The surface this nanobody covered was mostly one helical face of its target, a bacterial DUF1064 domain-containing protein. That face offered charged and polar side chains at one end and a more hydrophobic patch at the other.

Target sequence: MSKYFNVKTELHGVTFASQKEAGRYQELLWMQRAGFVRNIELQPRYDLVVNGKKCGFYKADFRYEDAKTGNAVVEDVKNENTRTAVFALKKKLVKALYDIDIVEVY

Starting nanobody: QVKLEESGGGLVQAGGSLRLSCAASERTLSFRPMAWFRQAPGAEREFVAVIGWSDGKTYYADSVKGRFTISRDNAKVTVYLQMNNLKREDTAVYFCAVLKLSSVDPTPSSMEYWGQGTQVTVSS

This is the structural model for those sequences.
């Protein structure tokens, strides 16, 4: 993995695993101030419960509301090295269980 | 050491167009909002435009809205300013800048890095 992307970065009292994730948070905050998004939530959690049994969980990077459409957007910041088979499976499970299409941010 | 290099300035007649470029030396700047500012003689540096890095959201000063277009190429870590229908009032030194990671406001005090500037002169 690139050194640039795996350096822990603190922004506004929040510690991110990478500069890219911190950079996306900064961008979302700027977009919120400009009126493009609202209600930014960090690390939203989605339990993966199938037939009453918890099979795991998925934690996205961000959830926010698109100010124009009112729709919720759930995002994960990705690069080639972090798009794993486990992530791909969890993304499908979140879609099946919650009807949420996780947006991958590259 | 971070370096921002502007180019594309020059002399142009009113109604004309120019395209400015600003190349950044560090790959990590491709994850930062980037902005253009300008400074006319005897004036304070003023905001022109800013662009996000991920989904291309932009914001413009009212004085340039509809005439200027900011864009970027993250692979080249380069930001552009397409200036159309130029007016004498657009005459200034144009600066490329990178927003501090801790900031969300496009003000001069919110910028971490500045380019050296490129002169744009609009004649009548």
């Amino acid at each position: 993995m690139s050194k640039y992307f795996n350096v822990k970065t603190e922004l506004h009292g929040v510690t991110f695993a990478s500069q890219k994730e911190a950079g996306r948070y900064q961008e979302l905050l700027w977009m919120q101030r400009a009126g493009f998004v609202r209600n930014i939530e960090l690390q939203p959690r989605y339990d993966l419960v199938v037939n009453g049994k918890k099979c795991g969980f998925y934690k996205a990077d961000f959830r926010y509301e698109d100010a124009k459409t009112g729709n919720a957007v759930v995002e994960d910041v990705k690069n080639e090295n972090t798009r794993t088979a486990v992530f791909a499976l969890k993304k499908k499970l979140v879609k099946a269980l919650y009807d949420i299409d996780i947006v991958e941010v590259y | 050491q971070v370096k921002l290099e502007e180019s594309g300035g020059g002399l142009v007649q009113a109604g004309g167009s120019l395209r400015l470029s600003c190349a950044a030396s560090e790959r990590t700047l491709s994850f930062r909002p980037m902005a253009w500012f300008r400074q006319a003689p005897g004036a304070e540096r003023e905001f022109v435009a800013v662009i996000g890095w991920s989904d291309g959201k932009t914001y413009y000063a009212d004085s340039v809205k509809g005439r200027f277009t900011i864009s970027r190429d993250n692979a080249k870590v380069t930001v552009y300013l397409q200036m159309n229908n130029l007016k004498r009032e657009d005459t200034a030194v144009y600066f490329c800048a990178v927003l501090k990671l801790s900031s969300v406001d496009p003000t001069p005090s919110s910028m971490e890095y500045w380019g050296q500037g490129t002169q744009v002169t609009v004649s009548s």

Residues are numbered sequentially along each chain, without an antibody numbering scheme. The structures and effects described here came from computational prediction, and real binding may differ.

At the start, the binder's CDR1 lay near target Lys20 and Gln26, CDR2 stretched from Lys20 to Phe36, and CDR3 ran from Leu11 to Arg33. Each round was compared with the parent, meaning the best design up to that point.

Round 1 changed binder valine 104 to leucine, and predicted affinity worsened. The CDR3 valine had rested against target Leu29, Trp30 and Arg33, whereas the variant could not be placed reliably on the target. Leucine is just as hydrophobic but longer, and this version of the binder may have accommodated it poorly.

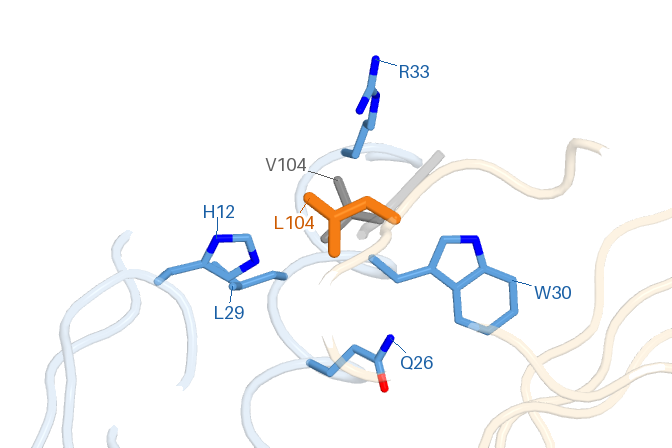
Valine 104 to leucine near target Leu29, Trp30 and Arg33, with the old side chain gray, the new one orange and target residues blue. Dashes in these pictures mark polar contacts in a single prediction; a bond that most other predictions lack is treated as absent in the text.

In round 2, the serine 102 to leucine variant was predicted to bind less well. This CDR3 serine had made a backbone hydrogen bond to target His12, and no dependable binding mode emerged without it. Leucine has the same backbone groups, so its bulk or its effect on loop shape was the likelier problem.

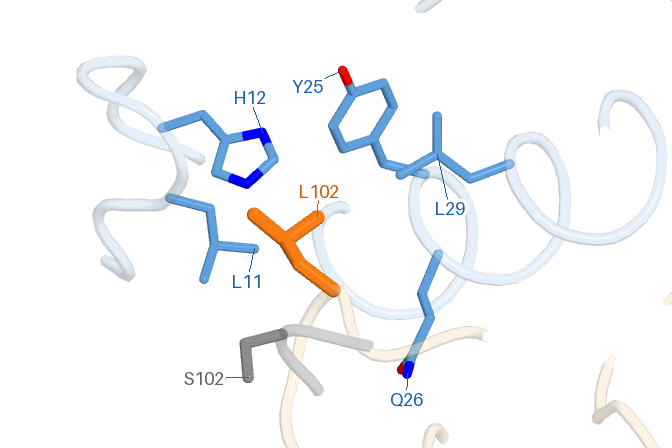
Serine 102 to leucine, with target Leu11, His12 and Tyr25.

Round 3 combined isoleucine 51 to alanine, tryptophan 53 to asparagine and aspartate 55 to isoleucine, all in CDR2. Set against the parent, this was predicted to be a far weaker binder, and its position on the target was uncertain. Ile51 had only grazed target Trp30, but Trp53 had covered Lys20, Gly23, Arg24 and Glu27, and Asp55 had formed a salt bridge with Arg24. Losing the large ring or the charge could each have been costly.

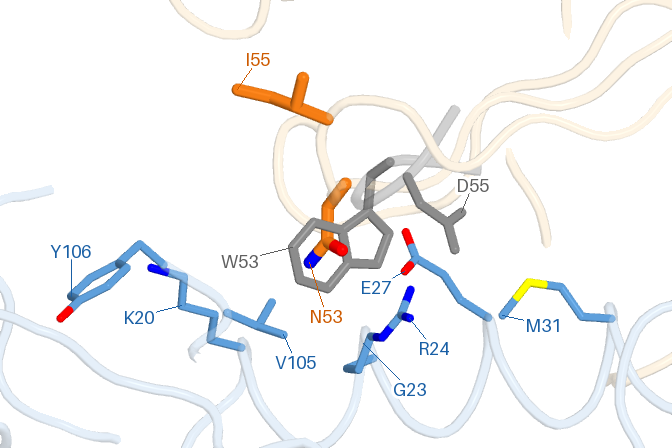
Tryptophan 53 to asparagine and aspartate 55 to isoleucine, with target Lys20, Gly23, Arg24 and Glu27.

Once round 4 changed phenylalanine 31 to tyrosine, expected affinity was about the same. The CDR1 ring stayed against target Lys20 and traded Phe5 for Tyr4, while binder Thr28 gained contact with Gln19. Exchanging one aromatic neighbour for another apparently offered little, and the parent was retained.

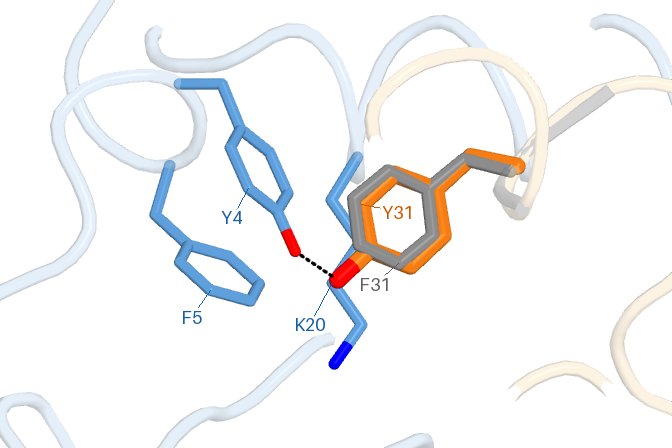
Phenylalanine 31 to tyrosine, with target Tyr4, Phe5 and Lys20.

Round 5 introduced arginine 32 to glutamine, lysine 57 to glutamine and leucine 99 to phenylalanine, one in each CDR. Computed affinity fell, and the complex was poorly defined. Binder Lys57 had lain along target Trp30, Met31 and Phe36, while Arg32 and Leu99 had only brushed Gln26. Lost packing or altered loop support might have been responsible, but no single mutation could be blamed.

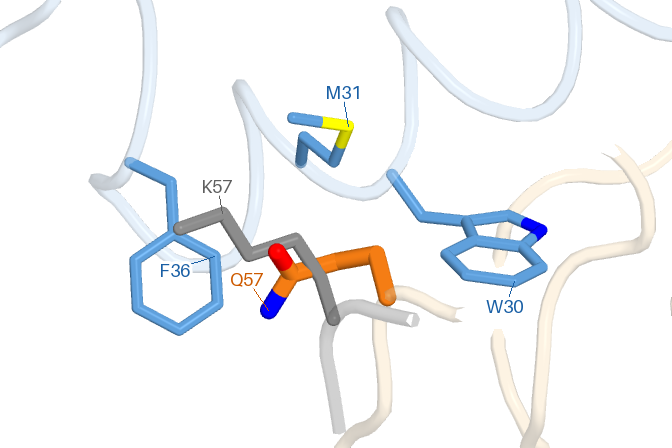
Lysine 57 to glutamine, with target Trp30, Met31 and Phe36.

The round 6 variant carried serine 54 to alanine, glycine 56 to glutamine and valine 104 to leucine, and it was predicted to bind better. Binder Ala54 kept serine's contact with target Arg24 and its backbone hydrogen bond to Glu27. Gln56 lightly touched Glu27, where glycine had made no steady contact, and Leu104 met Leu29 and Trp30 but no longer Arg33. Binder Asp55 gained a backbone hydrogen bond to Glu27, while Ser102 lost its bond to His12.

Since Leu104 alone had done worse, the CDR2 changes presumably mattered, perhaps by seating that loop better. All three mutations passed into the new parent.

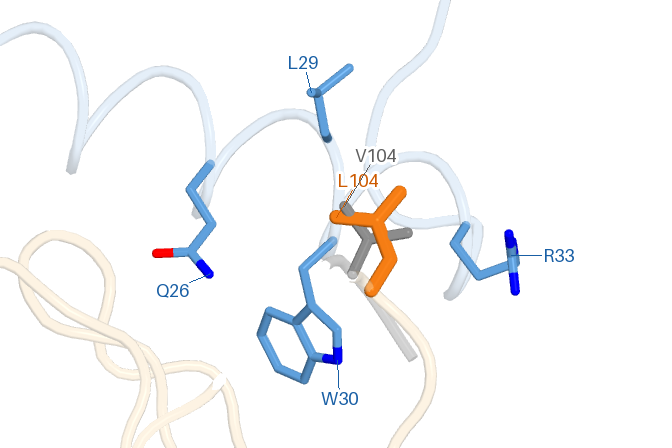
Valine 104 to leucine, with target Gln26, Leu29, Trp30 and Arg33.

Round 7 tested tryptophan 53 to leucine, giving a much weaker predicted binder than the parent. The binder's tryptophan had spanned target Lys20, Gly23, Arg24, Glu27 and Val105, with hydrogen bonds to Glu27 and the Gly23 backbone. Leucine yielded no trustworthy arrangement. A glycine in a helix leaves room for a flat ring to lie close, and leucine supplies neither that ring nor its NH donor. Together with round 3, this suggested that Trp53 was an anchor.

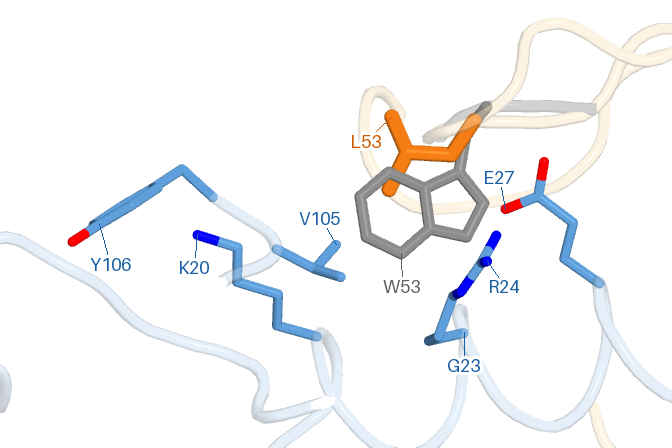
Tryptophan 53 to leucine, with target Lys20, Gly23, Arg24, Glu27 and Val105.

With lysine 57 changed to leucine in round 8, modelled affinity was essentially unchanged. Leucine kept target Met31 and Phe36 but gave up Trp30. Elsewhere, binder Pro33 reached Trp30, Leu104 gained a backbone hydrogen bond to target Arg33, and Leu101 lost its packing against Gln26. Lysine had probably contributed through its hydrocarbon stem more than its charge. The mutation was not kept.

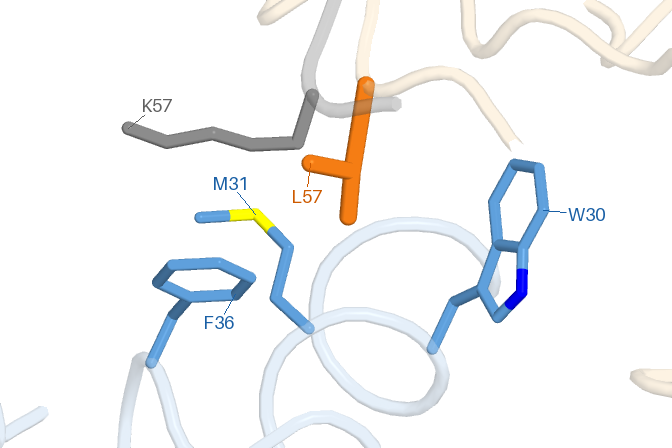
Lysine 57 to leucine, with target Trp30, Met31 and Phe36.

Round 9 changed leucine 101 to tyrosine, and predicted affinity declined. The CDR3 leucine had fitted among target Leu11, Ala22 and Gln26. Tyrosine kept the first two and reached Thr9, but left Gln26. Losing that packing had been tolerated in round 8, so the rigid, bulky ring itself may have suited this site poorly.

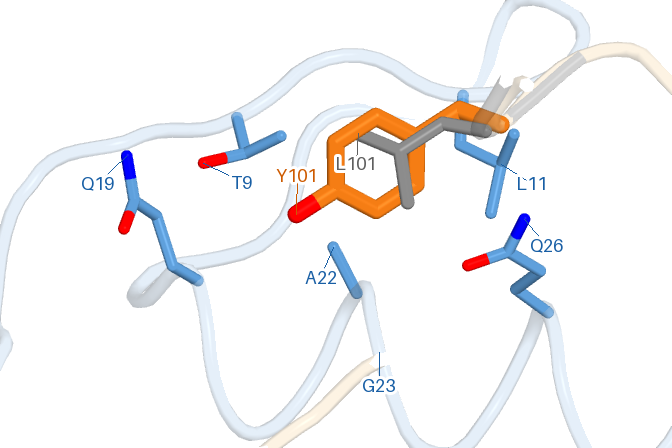
Leucine 101 to tyrosine, with target Thr9, Leu11, Ala22 and Gln26.

In round 10, the arginine 32 to tyrosine variant was expected to bind less well. The CDR1 arginine had skimmed target Gln26, and tyrosine made similarly faint contact with Gln19 and Gln26. These contacts did not explain the decline.

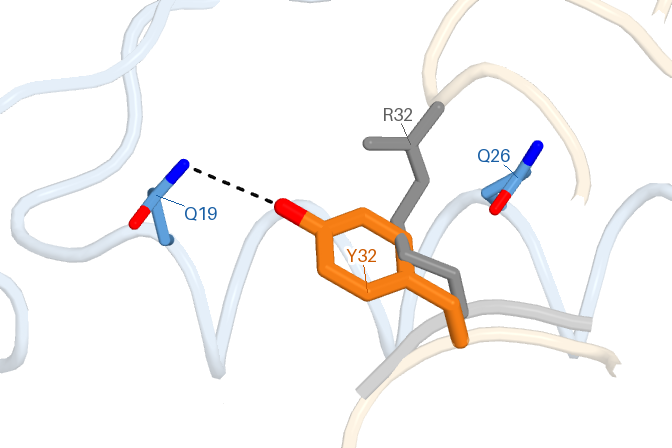
Arginine 32 to tyrosine, with target Gln19 and Gln26.

Round 11 changed tyrosine 59 to leucine, which made a stronger predicted binder than the parent. At the end of CDR2, tyrosine had hardly reached target Trp30, whereas leucine nestled against Trp30, Ala34 and Phe36. The smaller, branched side chain seemed to fit this hydrophobic patch more closely. Binder Asp55 also moved clear of the like-charged target Glu27. This variant became the parent.

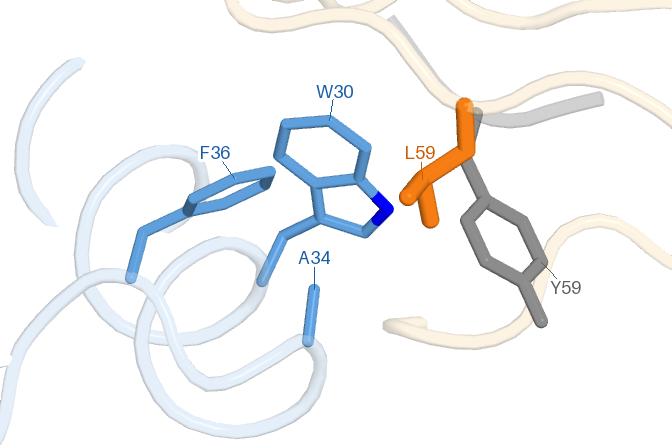
Tyrosine 59 to leucine, with target Trp30, Ala34 and Phe36.

Once proline 33 was changed to leucine in round 12, expected affinity was far higher. The CDR1 proline had contacted only target Gln26, while leucine extended across Gln26, Glu27 and Trp30. It plausibly filled a gap at the centre of the interface, since even polar side chains have carbon stems to pack against. The gain came although binder Trp53 lost one hydrogen bond to Glu27 and Asp55 again approached that acidic residue. Leu33 was carried forward.

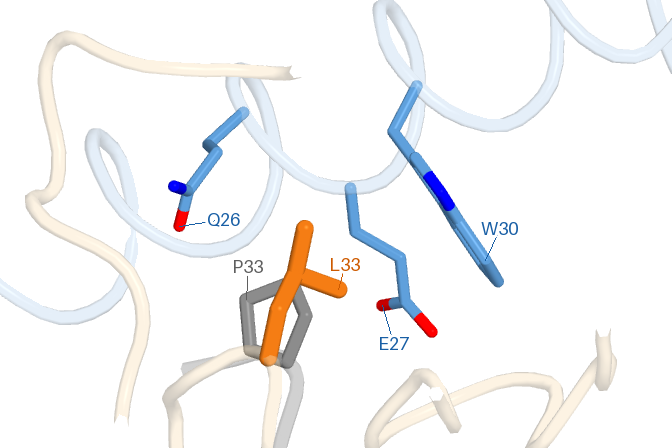
Proline 33 to leucine, with target Gln26, Glu27 and Trp30.

Round 13 brought together phenylalanine 31 to tyrosine, leucine 33 to arginine and valine 50 to threonine. Computed affinity dropped sharply. Binder Tyr31 kept target Lys20 and added Phe5, but the arginine at binder position 33 retained only Trp30, and Thr50 lost valine's contact with that ring. Binder Trp53 also lost its Gly23 hydrogen bond and Glu27 packing, and Leu59 left Ala34. Tyr31 had been neutral earlier, which cast suspicion on the two polar replacements near the centre.

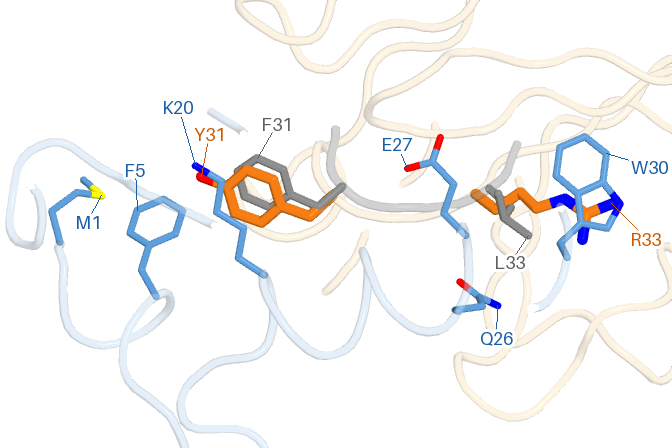
Phenylalanine 31 to tyrosine and leucine 33 to arginine, with target Phe5, Lys20, Gln26, Glu27 and Trp30.

In round 14, the threonine 28 to leucine variant was predicted to bind about equally well. Leucine turned a glancing CDR1 contact with target Gln19 into fuller packing. Hydrophobic contact with a polar residue at the rim apparently earned little, and threonine stayed.

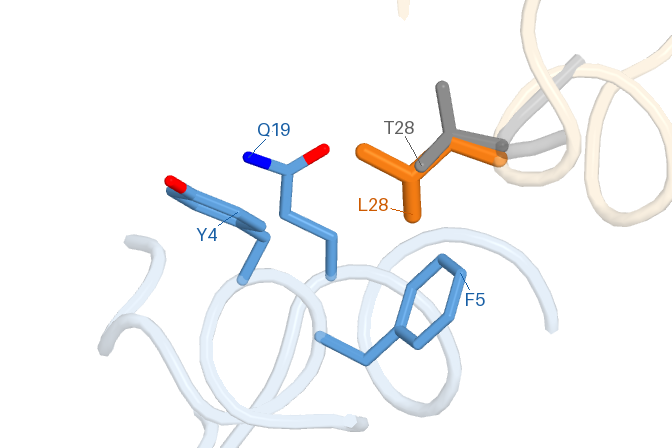
Threonine 28 to leucine, with target Tyr4, Phe5 and Gln19.

Round 15 combined leucine 33 to tyrosine, glutamine 56 to arginine and threonine 58 to valine. Relative to the parent, this was modelled as a far weaker binder, with no convincing placement. Binder Leu33 had fitted against target Gln26, Glu27 and Trp30, whereas Gln56 had only grazed Glu27, and Thr58 had brushed Trp30 and Phe36. Crowding by tyrosine was a reasonable guess, though it was not tested alone.

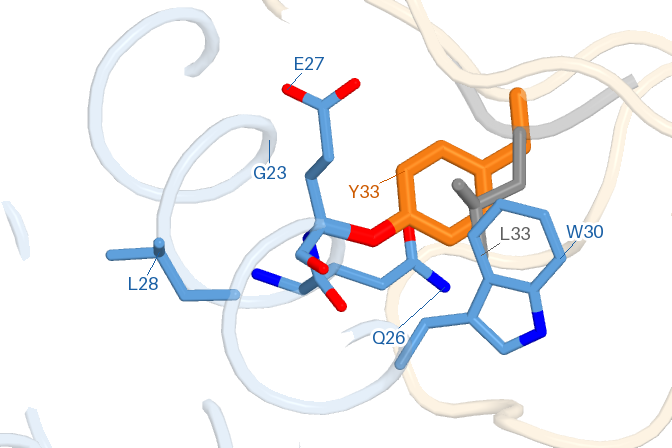
Leucine 33 to tyrosine, with target Gly23, Gln26, Glu27 and Trp30.

After round 16 introduced leucine 101 to methionine, leucine 104 to glutamate and aspartate 105 to glutamine, expected affinity was much the same. Binder Met101 kept the backbone hydrogen bond to target Gln26 and shifted its packing to Ala22 and Gly23. Glu104 stayed against Leu29 and Trp30, left Arg33 and hydrogen-bonded to His12. Gln105 replaced the salt bridge to target Arg33 with simple packing, and binder Trp53 regained a hydrogen bond to Glu27. Gains and losses may have cancelled, and the parent stood.

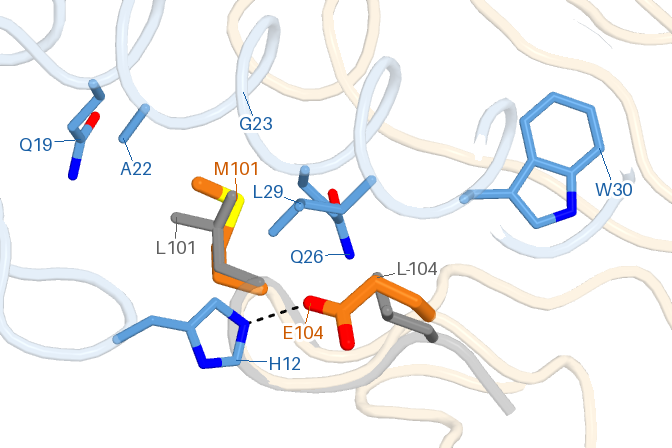
Leucine 104 to glutamate and leucine 101 to methionine, with target His12, Ala22, Gly23, Leu29 and Trp30.

Round 17 changed lysine 57 to arginine, and predicted affinity held steady. Both side chains lay against target Trp30, Met31 and Phe36. As with leucine at this position, nonpolar contact seemed to matter more than the end group, and lysine remained.

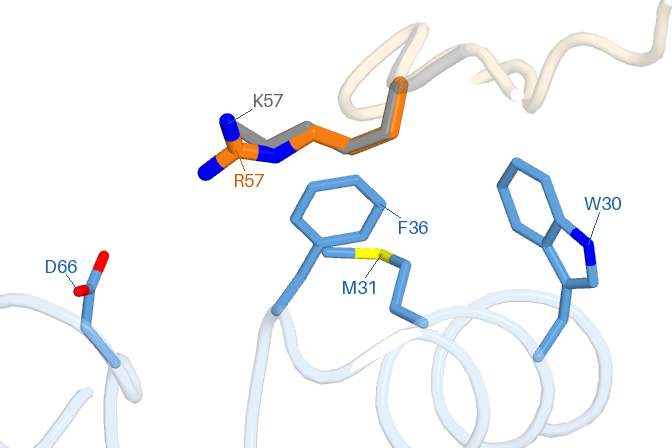
Lysine 57 to arginine, with target Trp30, Met31, Phe36 and Asp66.

The best design overall came from round 12. It carried proline 33 to leucine, serine 54 to alanine, glycine 56 to glutamine, tyrosine 59 to leucine and valine 104 to leucine. It was predicted to bind far better than the starting nanobody, with a confidently modelled interface.

Final nanobody: QVKLEESGGGLVQAGGSLRLSCAASERTLSFRLMAWFRQAPGAEREFVAVIGWADQKTLYADSVKGRFTISRDNAKVTVYLQMNNLKREDTAVYFCAVLKLSSLDPTPSSMEYWGQGTQVTVSS

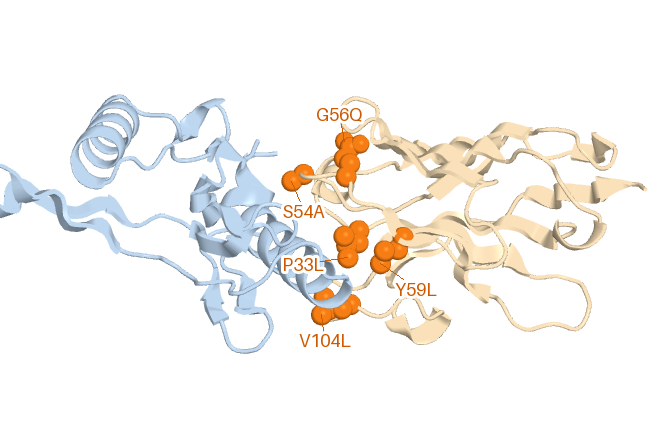
The whole final complex, with the target pale blue, the binder pale orange and side chains that differ from the start as orange spheres.

For this target, the predictions favored a tryptophan at binder position 53, lying over target Gly23, and aliphatic side chains gathered around target Trp30. The clearest individual gains came from leucine at binder position 33, against Gln26, Glu27 and Trp30, and leucine at 59, against Trp30, Ala34 and Phe36. Binder Val50, Leu104 and the stem of Lys57 completed that cluster, though Leu104 was favored only alongside Ala54 and Gln56.

Around this core, the favored design kept backbone hydrogen bonds from CDR2 to target Glu27 and from CDR3 to Gln26, with salt bridges from binder Asp55 to Arg24 and Asp105 to Arg33. Binder positions 28, 31 and 57 tolerated substitution without benefit. The predictions argued against shrinking Trp53 or placing tyrosine at 32 or 101, or leucine at 102. Less certainly, because they were tested only in combinations, they also disfavored charged or aromatic residues at binder position 33 and a polar one at 50.